Q: What is the target?

A: It is an Arc family DNA-binding protein from Vibrionaceae, or possibly one domain of it. The site is an acidic surface formed by helices and neighbouring strands and loops.

Q: The target sequence is: MSRDIAPFGLRMQSELKEKLEAIAKENKRSLNAEITSRLESTVSQVDELFISAEEAKLLAIESQGRIKERILKKTFRDILMGIEKGLDRVFVDLDDFNLDEMDDPTIDELLAPTEEKLKELGYDFEPNDVSFCIKLIR

The starting antibody Fv, numbered sequentially along each chain, is: VH: EVQLVQSGAEVKKPGESLKISCKGSGYYSKLTKFGWVRQMPGKGLEWMGIIRPSNGVTRYSPSFQGQVTISADKSITTAYLQWSSLKASDTAMYYCARMFFLWGLQYWGQGTLVTVSS VL: DIVMTQTPLSSPVTLGQPASISCRSSQSLLASSGRTHLSWLQQRPGQPPRLLIYDVSYRFSGVPDRFSGSGAGTDFTLKISRVEAEDVGVYYCMQNVEVPYTFGGGTKVEIK

The predicted pose of the binder on its target:
Amino acid sequence: MSRDIAPFGLRMQSELKEKLEAIAKENKRSLNAEITSRLESTVSQVDELFISAEEAKLLAIESQGRIKERILKKTFRDILMGIEKGLDRVFVDLDDFNLDEMDDPTIDELLAPTEEKLKELGYDFEPNDVSFCIKLIR
Amino acid sequence: EVQLVQSGAEVKKPGESLKISCKGSGYYSKLTKFGWVRQMPGKGLEWMGIIRPSNGVTRYSPSFQGQVTISADKSITTAYLQWSSLKASDTAMYYCARMFFLWGLQYWGQGTLVTVSS
Amino acid sequence: DIVMTQTPLSSPVTLGQPASISCRSSQSLLASSGRTHLSWLQQRPGQPPRLLIYDVSYRFSGVPDRFSGSGAGTDFTLKISRVEAEDVGVYYCMQNVEVPYTFGGGTKVEIK
Repeated sequence: MSRDIAPFGLRMQSELKEKLEAIAKENKRSLNAEITSRLESTVSQVDELFISAEEAKLLAIESQGRIKERILKKTFRDILMGIEKGLDRVFVDLDDFNLDEMDDPTIDELLAPTEEKLKELGYDFEPNDVSFCIKLIR
Repeated sequence: EVQLVQSGAEVKKPGESLKISCKGSGYYSKLTKFGWVRQMPGKGLEWMGIIRPSNGVTRYSPSFQGQVTISADKSITTAYLQWSSLKASDTAMYYCARMFFLWGLQYWGQGTLVTVSS
Repeated sequence: DIVMTQTPLSSPVTLGQPASISCRSSQSLLASSGRTHLSWLQQRPGQPPRLLIYDVSYRFSGVPDRFSGSGAGTDFTLKISRVEAEDVGVYYCMQNVEVPYTFGGGTKVEIK
């Protein structure tokens, strides 16, 4: 598909290009496909109703990758805010991610990067509602 | 503290119906699941099925599919195990257990002894 | 269905000595997340089961540190570093990687 379109030049910082190359590799697609998918998602005003099962699978994987990243970022932002407030523990509210609407394998995949990072960094944490309770002091 | 309190022991005859309950207290997550586990006299543990009360999604072991019904009330604090027609082979101890997420069956009820005999 | 096989069936142990219980699964318990959802339960005589270890090696709240879990893939071990009288009972491994969740056949630990 993209091979039938004349190329044009795009300048970008090498750091951004390297990040996009890493993401494309993780998603098992070309850099061009990664960039165009991201750009298309920002300019769509009305979603197409009819997509193939293969397209739906790829879009779902991409959305899950963004959700993993958002959970990770929210968790560590809430930790930093809790530290600033002097809290002895932090409750990270994940309710907006609608995890309760998903099956167990999907929830497992979405939470794994955050749980593994918390473990790697030495945090003591436990579930509490659709959230983490992270113990900072006691 | 999390506690699971099950309904009392039952003595029934073959062909009768039965519904036993498991009421939980303490913290509840929308990701919390209730499982039912059978232990026949002198035997090991058998997973019967599990329900996520927040959305009602239920999964059964193939050995129990169609044999029992697992349900939960609207408050998501009580789970049920139900037979439409008991058999003598249903005589066993029945445990409910609570699973947060995928962290194993963390909290267990005291058990409900069901005896089915003529 | 994932078959869970425990050995030994019975483990008589001298008080204060270690005990080791093996659990083998018929297929890998590694989930697509990269996590392994294998747990260990203890059932004392006349009591309901209780959770000791989840995700192979993580002790549940209130479980003494003399209990430890290890393993990967299909082979898992529960160790009790120093058996106490209260540790008498039946120990089960369990997988919750895929439905139906399945238990091992149990290992009875007793004081000799």

What are the answers based on?

A: Structures and binding effects alike are predicted from modelled interfaces, not measured. Each variant is built on the running best and compared with it.

Q: Tell me if heavy-chain R52N/N55V compromises binding.

A: Yes, predicted binding is compromised. In CDR-H2, Arg52 forms a salt bridge with target Asp104, and both it and Asn55 hydrogen-bond to the backbone of target Asp100. Asn52 only grazes Asp100, and Val55 simply rests against it. The lost polar bonds probably explain the drop, though the swaps cannot be separated.

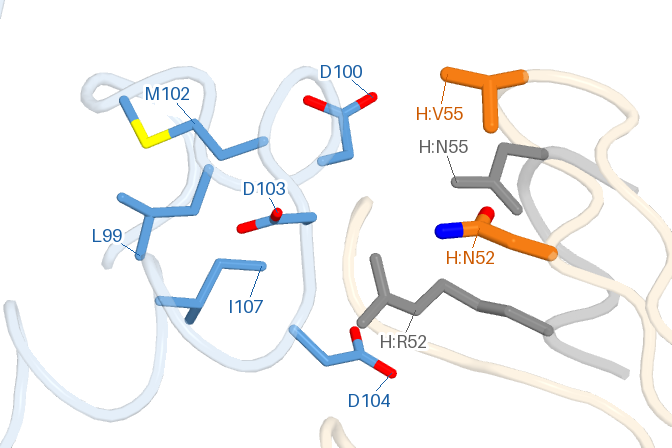
Heavy-chain R52N/N55V near target Asp100 and Asp104, with old side chains gray, new ones orange and target residues blue. These views use one predicted model apiece and draw its polar contacts as dashes; the text follows the consensus of the predictions, so the two can differ.

Q: How is the favourability of binding affected by heavy-chain W103A?

A: It is predicted to be about the same, so Trp103 stays. This CDR-H3 ring lies against target Glu126 and Pro127, while alanine reaches only Pro127. New hydrogen bonds may compensate, from heavy-chain Thr32 to target Asp129 and heavy-chain Gln106 to the Pro127 backbone.

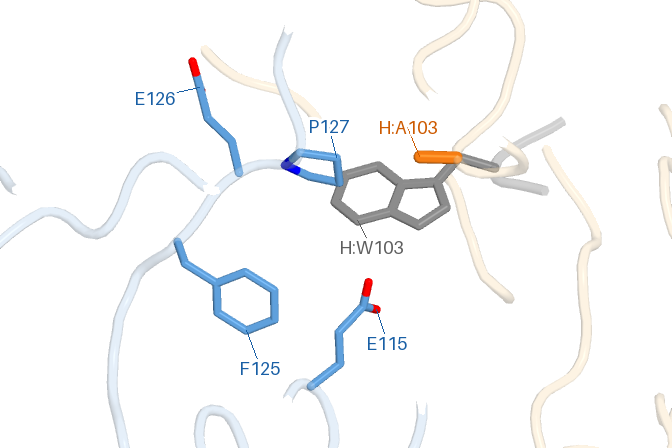
Heavy-chain W103A near target Glu126 and Pro127.

Q: What's the binding outcome of heavy-chain F101L?

A: No meaningful shift is predicted, and the swap is dropped. Phe101 in CDR-H3 touches Ile107, Asp108 and Leu111 on a target helix. Leucine keeps only Leu111, suggesting that a smaller hydrophobic side chain suffices here.

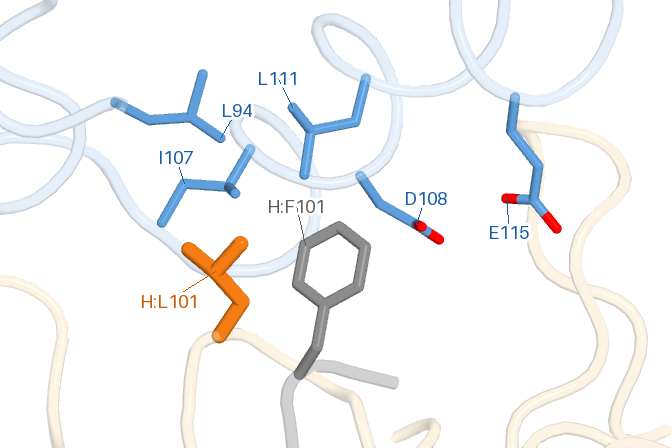
Heavy-chain F101L near target Ile107, Asp108 and Leu111.

Q: With heavy-chain Y28F, is binding tightened or loosened?

A: Seemingly neither, in the model, so Tyr28 stays. This CDR-H1 residue only brushes target Asp129, and phenylalanine makes no lasting contact, so the hydroxyl appears to contribute little.

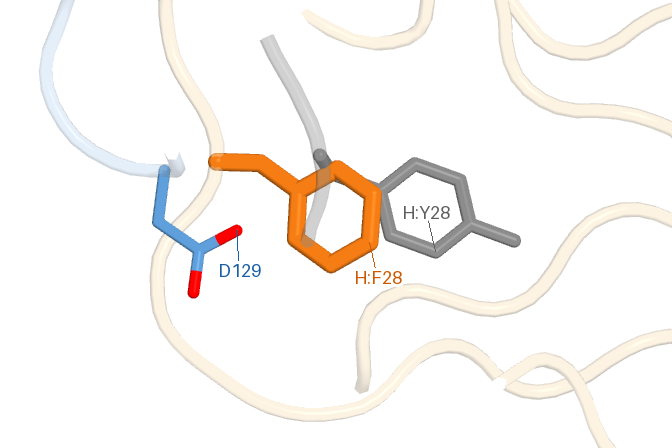
Heavy-chain Y28F near target Asp129.

Q: Does heavy-chain S54T compromise binding?

A: No, predicted binding is intact, but without a gain Ser54 stays. Either residue in this CDR-H2 position just skims target Asp100, presumably leaving the added methyl little to do.

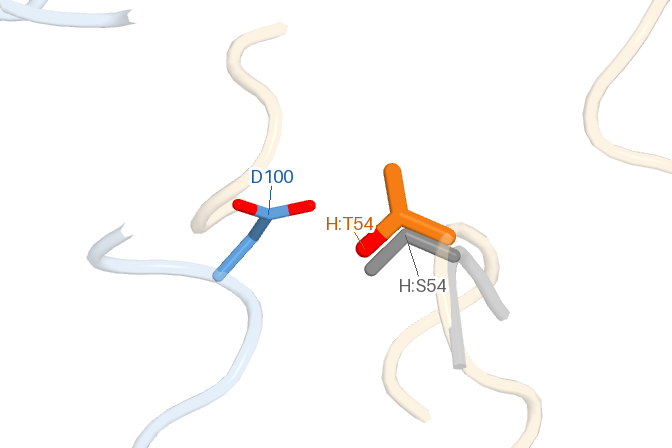
Heavy-chain S54T near target Asp100.

Q: How does light-chain S33K affect the favourability of binding?

A: It is predicted to fall sharply. Ser33 in CDR-L1 hydrogen-bonds to target Asp108 and nestles against Glu109. The variant cannot be placed reliably, so its contacts are unknown. Lysine may be too long for this spot despite its complementary charge.

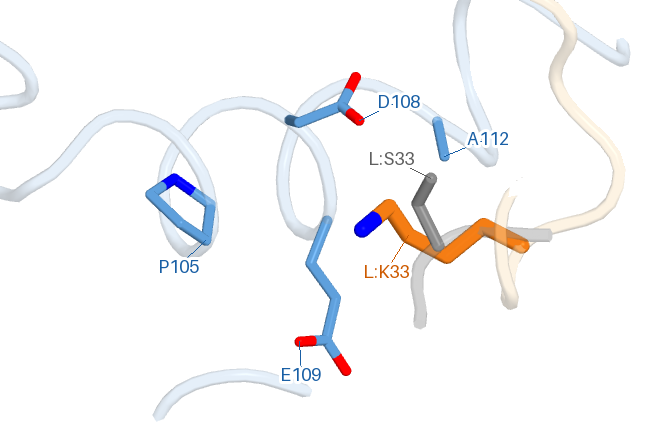
Light-chain S33K near target Asp108 and Glu109.

Q: What's the outcome of heavy-chain L31H?

A: A reduction in predicted binding. Leu31 in CDR-H1 sits against target Leu99, Asp100 and Ile107. There is no trustworthy pose with histidine, but its polar ring plausibly suits this partly hydrophobic patch less well.

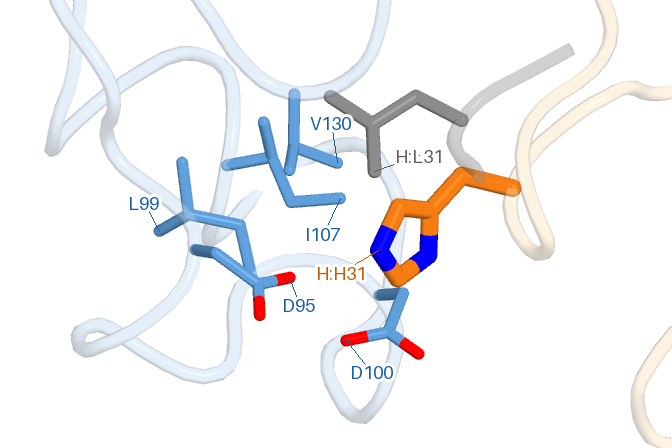
Heavy-chain L31H, laid onto the earlier design's pose, near target Leu99, Asp100 and Ile107.

Q: Does heavy-chain S29Y tighten or loosen binding?

A: It tightens predicted binding and becomes the running best. Ser29 in CDR-H1 hardly reaches the target loop at Asp129 and Val130, whereas tyrosine leans on Asp129. The backbones of heavy-chain Lys30 and Leu31 also gain hydrogen bonds to Asp129. Better seating of CDR-H1 may outweigh the losses, which include contacts with target Ile107 and heavy-chain Asn55's bond to target Asp100.

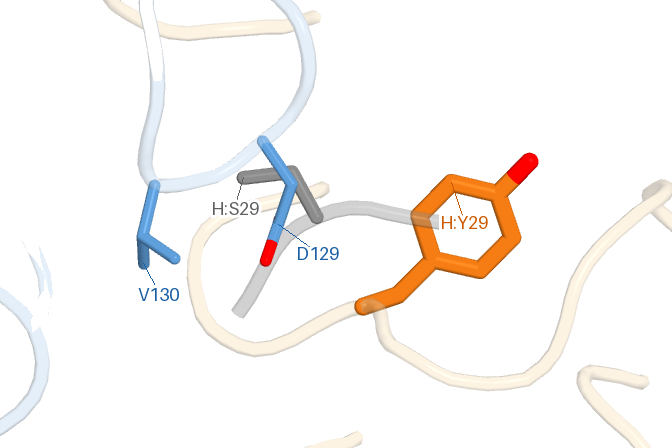
Heavy-chain S29Y near target Asp129 and Val130.

Q: Tell me if heavy-chain R52K/light-chain Y58Q compromises binding.

A: Yes, severely, by the prediction. Arg52 bonds to the backbones of target Asp100 and Met102 and pairs with Asp104, but lysine only grazes them. Heavy-chain Phe101 also shifts its contacts toward the target helix. In CDR-L2, Gln58 touches target Lys119 as tyrosine does. Charge alone may not replace arginine's branched hydrogen-bonding group, though either swap could contribute.

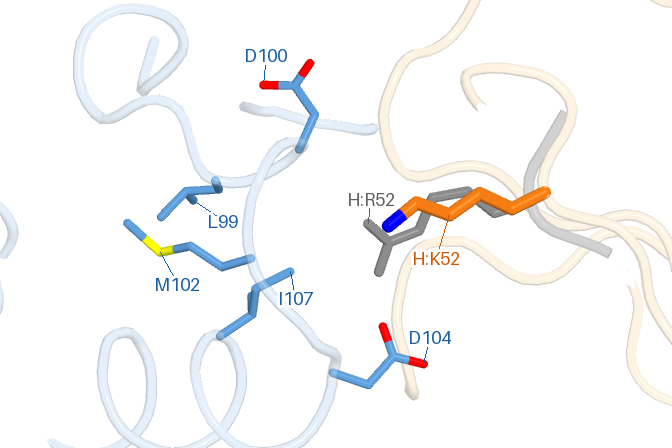
Heavy-chain R52K near target Asp100, Met102 and Asp104.

Q: How is binding favourability affected by light-chain S32G/R35S?

A: It goes down steeply in the prediction. Ser32 hydrogen-bonds to target Glu109, while Arg35 forms salt bridges with target Asp108 and Glu115. The new arrangement is uncertain, but losing both hydroxyl and charge at those positions probably weakens CDR-L1's hold on the acidic helix.

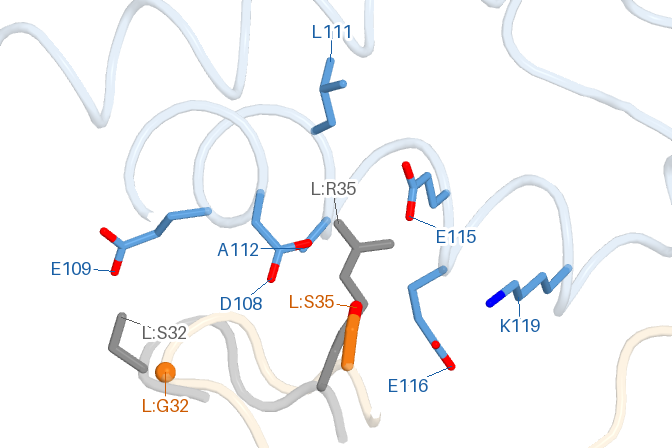
Light-chain S32G/R35S near target Asp108, Glu109 and Glu115.

Q: What's the binding outcome of heavy-chain R52G/light-chain S61Q?

A: A predicted reduction. Glycine loses Arg52's bonds, and heavy-chain Thr32 loses its hydrogen bonds to target Asp129. Light-chain position 61 stays at the fringe of target Glu126 and Lys135, making the missing arginine the likelier cause.

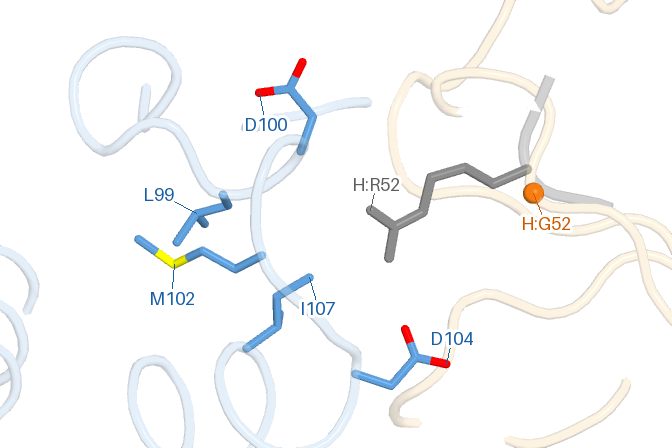
Heavy-chain R52G near target Asp100, Met102 and Asp104.

Q: With heavy-chain Y29R/L102N/W103Y, is binding tightened or loosened?

A: Greatly loosened, by the look of the prediction. Tyr29 meets target Asp129, Leu102 meets target Asp104 and Asp108, and Trp103 now hydrogen-bonds to target Glu115 while covering Phe125 through Pro127. All these positions change together and no dependable pose results, so the cause is unresolved.

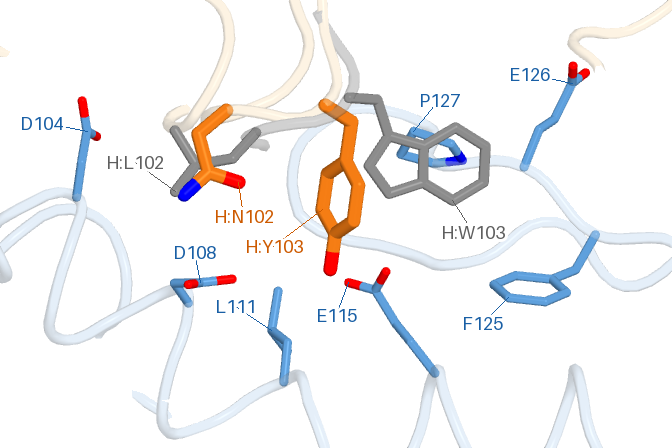
Heavy-chain L102N/W103Y, laid onto the earlier design's pose, near target Asp104, Asp108, Glu115 and Pro127.

Q: Does heavy-chain L102I/light-chain H37L compromise binding?

A: Yes, the predicted loss is large. Leu102 and CDR-L1's His37 both touch target Asp108, with histidine supplying a hydrogen bond. Leucine cannot make that bond, and isoleucine's branching may fit differently, but the variant's pose is too uncertain to confirm either idea.

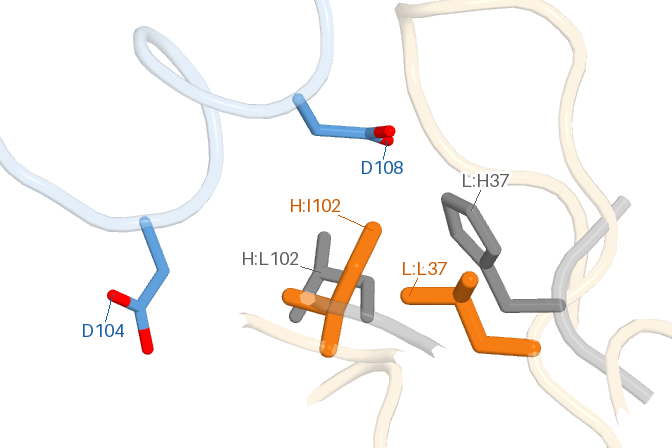
Heavy-chain L102I/light-chain H37L near target Asp104 and Asp108.

Q: What does heavy-chain F100N do to the favourability of binding?

A: It goes down in the model. Phe100 in CDR-H3 rests on target Pro127 and Asp129, while asparagine merely brushes Asn128 and Asp129. Aromatic rings pack well against proline, so losing that surface probably matters.

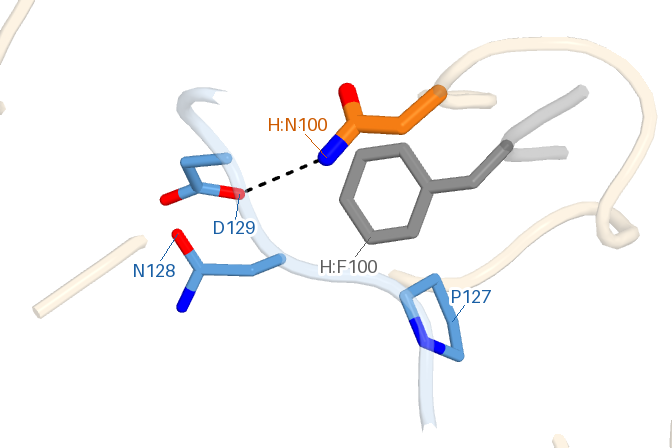
Heavy-chain F100N near target Pro127, Asn128 and Asp129.

Q: The running best still carries only heavy-chain S29Y. What's the outcome of adding heavy-chain Y28R/L31I?

A: A predicted improvement, and both swaps carry forward. Where Tyr28 scarcely makes contact, Arg28 forms salt bridges with target Asp93 and Asp95. Ile31 keeps leucine's contacts and adds target Ile107. Charge pairing and hydrophobic packing could both contribute.

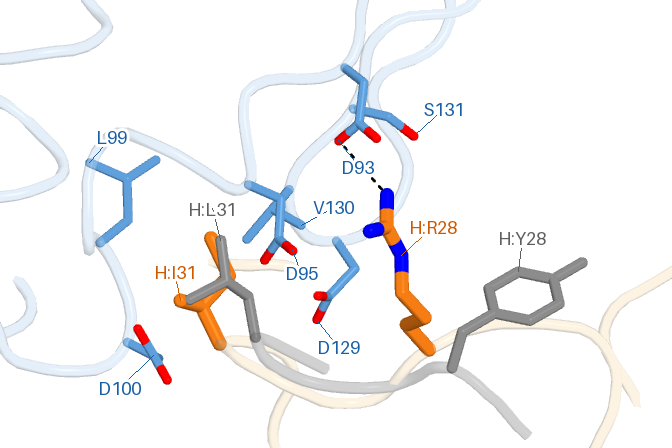
Heavy-chain Y28R/L31I near target Asp93, Asp95, Leu99 and Asp129.

Q: With heavy-chain I31L/M99Q/F101Y, is binding tightened or loosened?

A: Tightened, in the prediction, giving a new running best. Tyr101 keeps target Ile107 and Leu111, trades Asp108 for Asp104 and Pro127, and hydrogen-bonds to Glu115. The restored Leu31 gives up target Ile107, and CDR-H3 position 99 has no stable contact either way. Tyrosine's hydroxyl is a plausible source of the gain, but no variant isolates it.

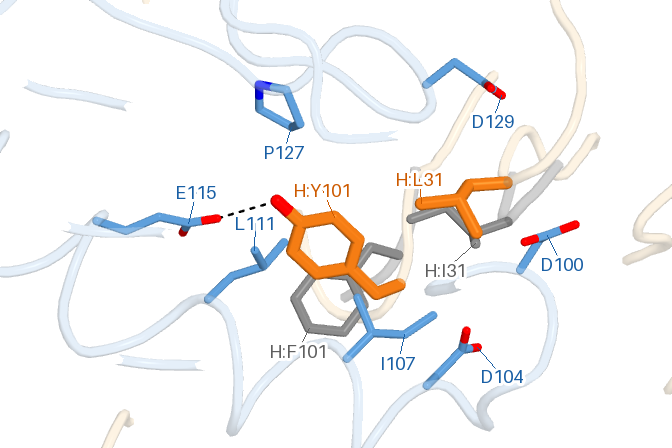
Heavy-chain I31L/F101Y near target Asp100, Ile107, Leu111 and Glu115.

Q: Which design is best overall?

A: The one carrying heavy-chain Y28R/S29Y/M99Q/F101Y, with the light chain unchanged. It is predicted to bind far better than the start, with moderate confidence in the modelled interface.

Its sequence is: VH: EVQLVQSGAEVKKPGESLKISCKGSGYRYKLTKFGWVRQMPGKGLEWMGIIRPSNGVTRYSPSFQGQVTISADKSITTAYLQWSSLKASDTAMYYCARQFYLWGLQYWGQGTLVTVSS VL: DIVMTQTPLSSPVTLGQPASISCRSSQSLLASSGRTHLSWLQQRPGQPPRLLIYDVSYRFSGVPDRFSGSGAGTDFTLKISRVEAEDVGVYYCMQNVEVPYTFGGGTKVEIK

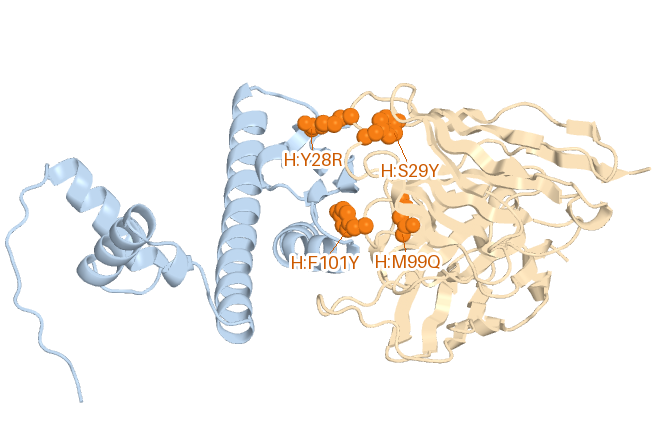
The whole complex, with the target pale blue, the binder pale orange and heavy-chain Y28R/S29Y/M99Q/F101Y as orange spheres.

Q: What does this target want from a binder?

A: The predictions favour well-placed positive charges and hydrogen-bond donors facing its acids. On the heavy chain, Arg28 meets target Asp93, Lys30 meets Asp95, and Lys33 and Arg52 meet Asp104. Light-chain Ser32, Ser33, Arg35 and His37 engage the target helix around Asp108.

They also favour heavy-chain packing: Tyr29 beside the target's Asp129 loop, leucine or isoleucine at 31, an aromatic ring at 100 against target Pro127, and a hydrophobic body at 101 against target Leu111, perhaps best with a hydroxyl for Glu115.

They discourage lysine at light-chain 33, histidine at heavy-chain 31 and asparagine at heavy-chain 100. Replacing heavy-chain Arg52 or Leu102, or light-chain Ser32, Arg35 or His37, also looks costly, though that evidence comes from combined swaps. Even on this acidic surface, positive charge is expected to help only where the side chain fits.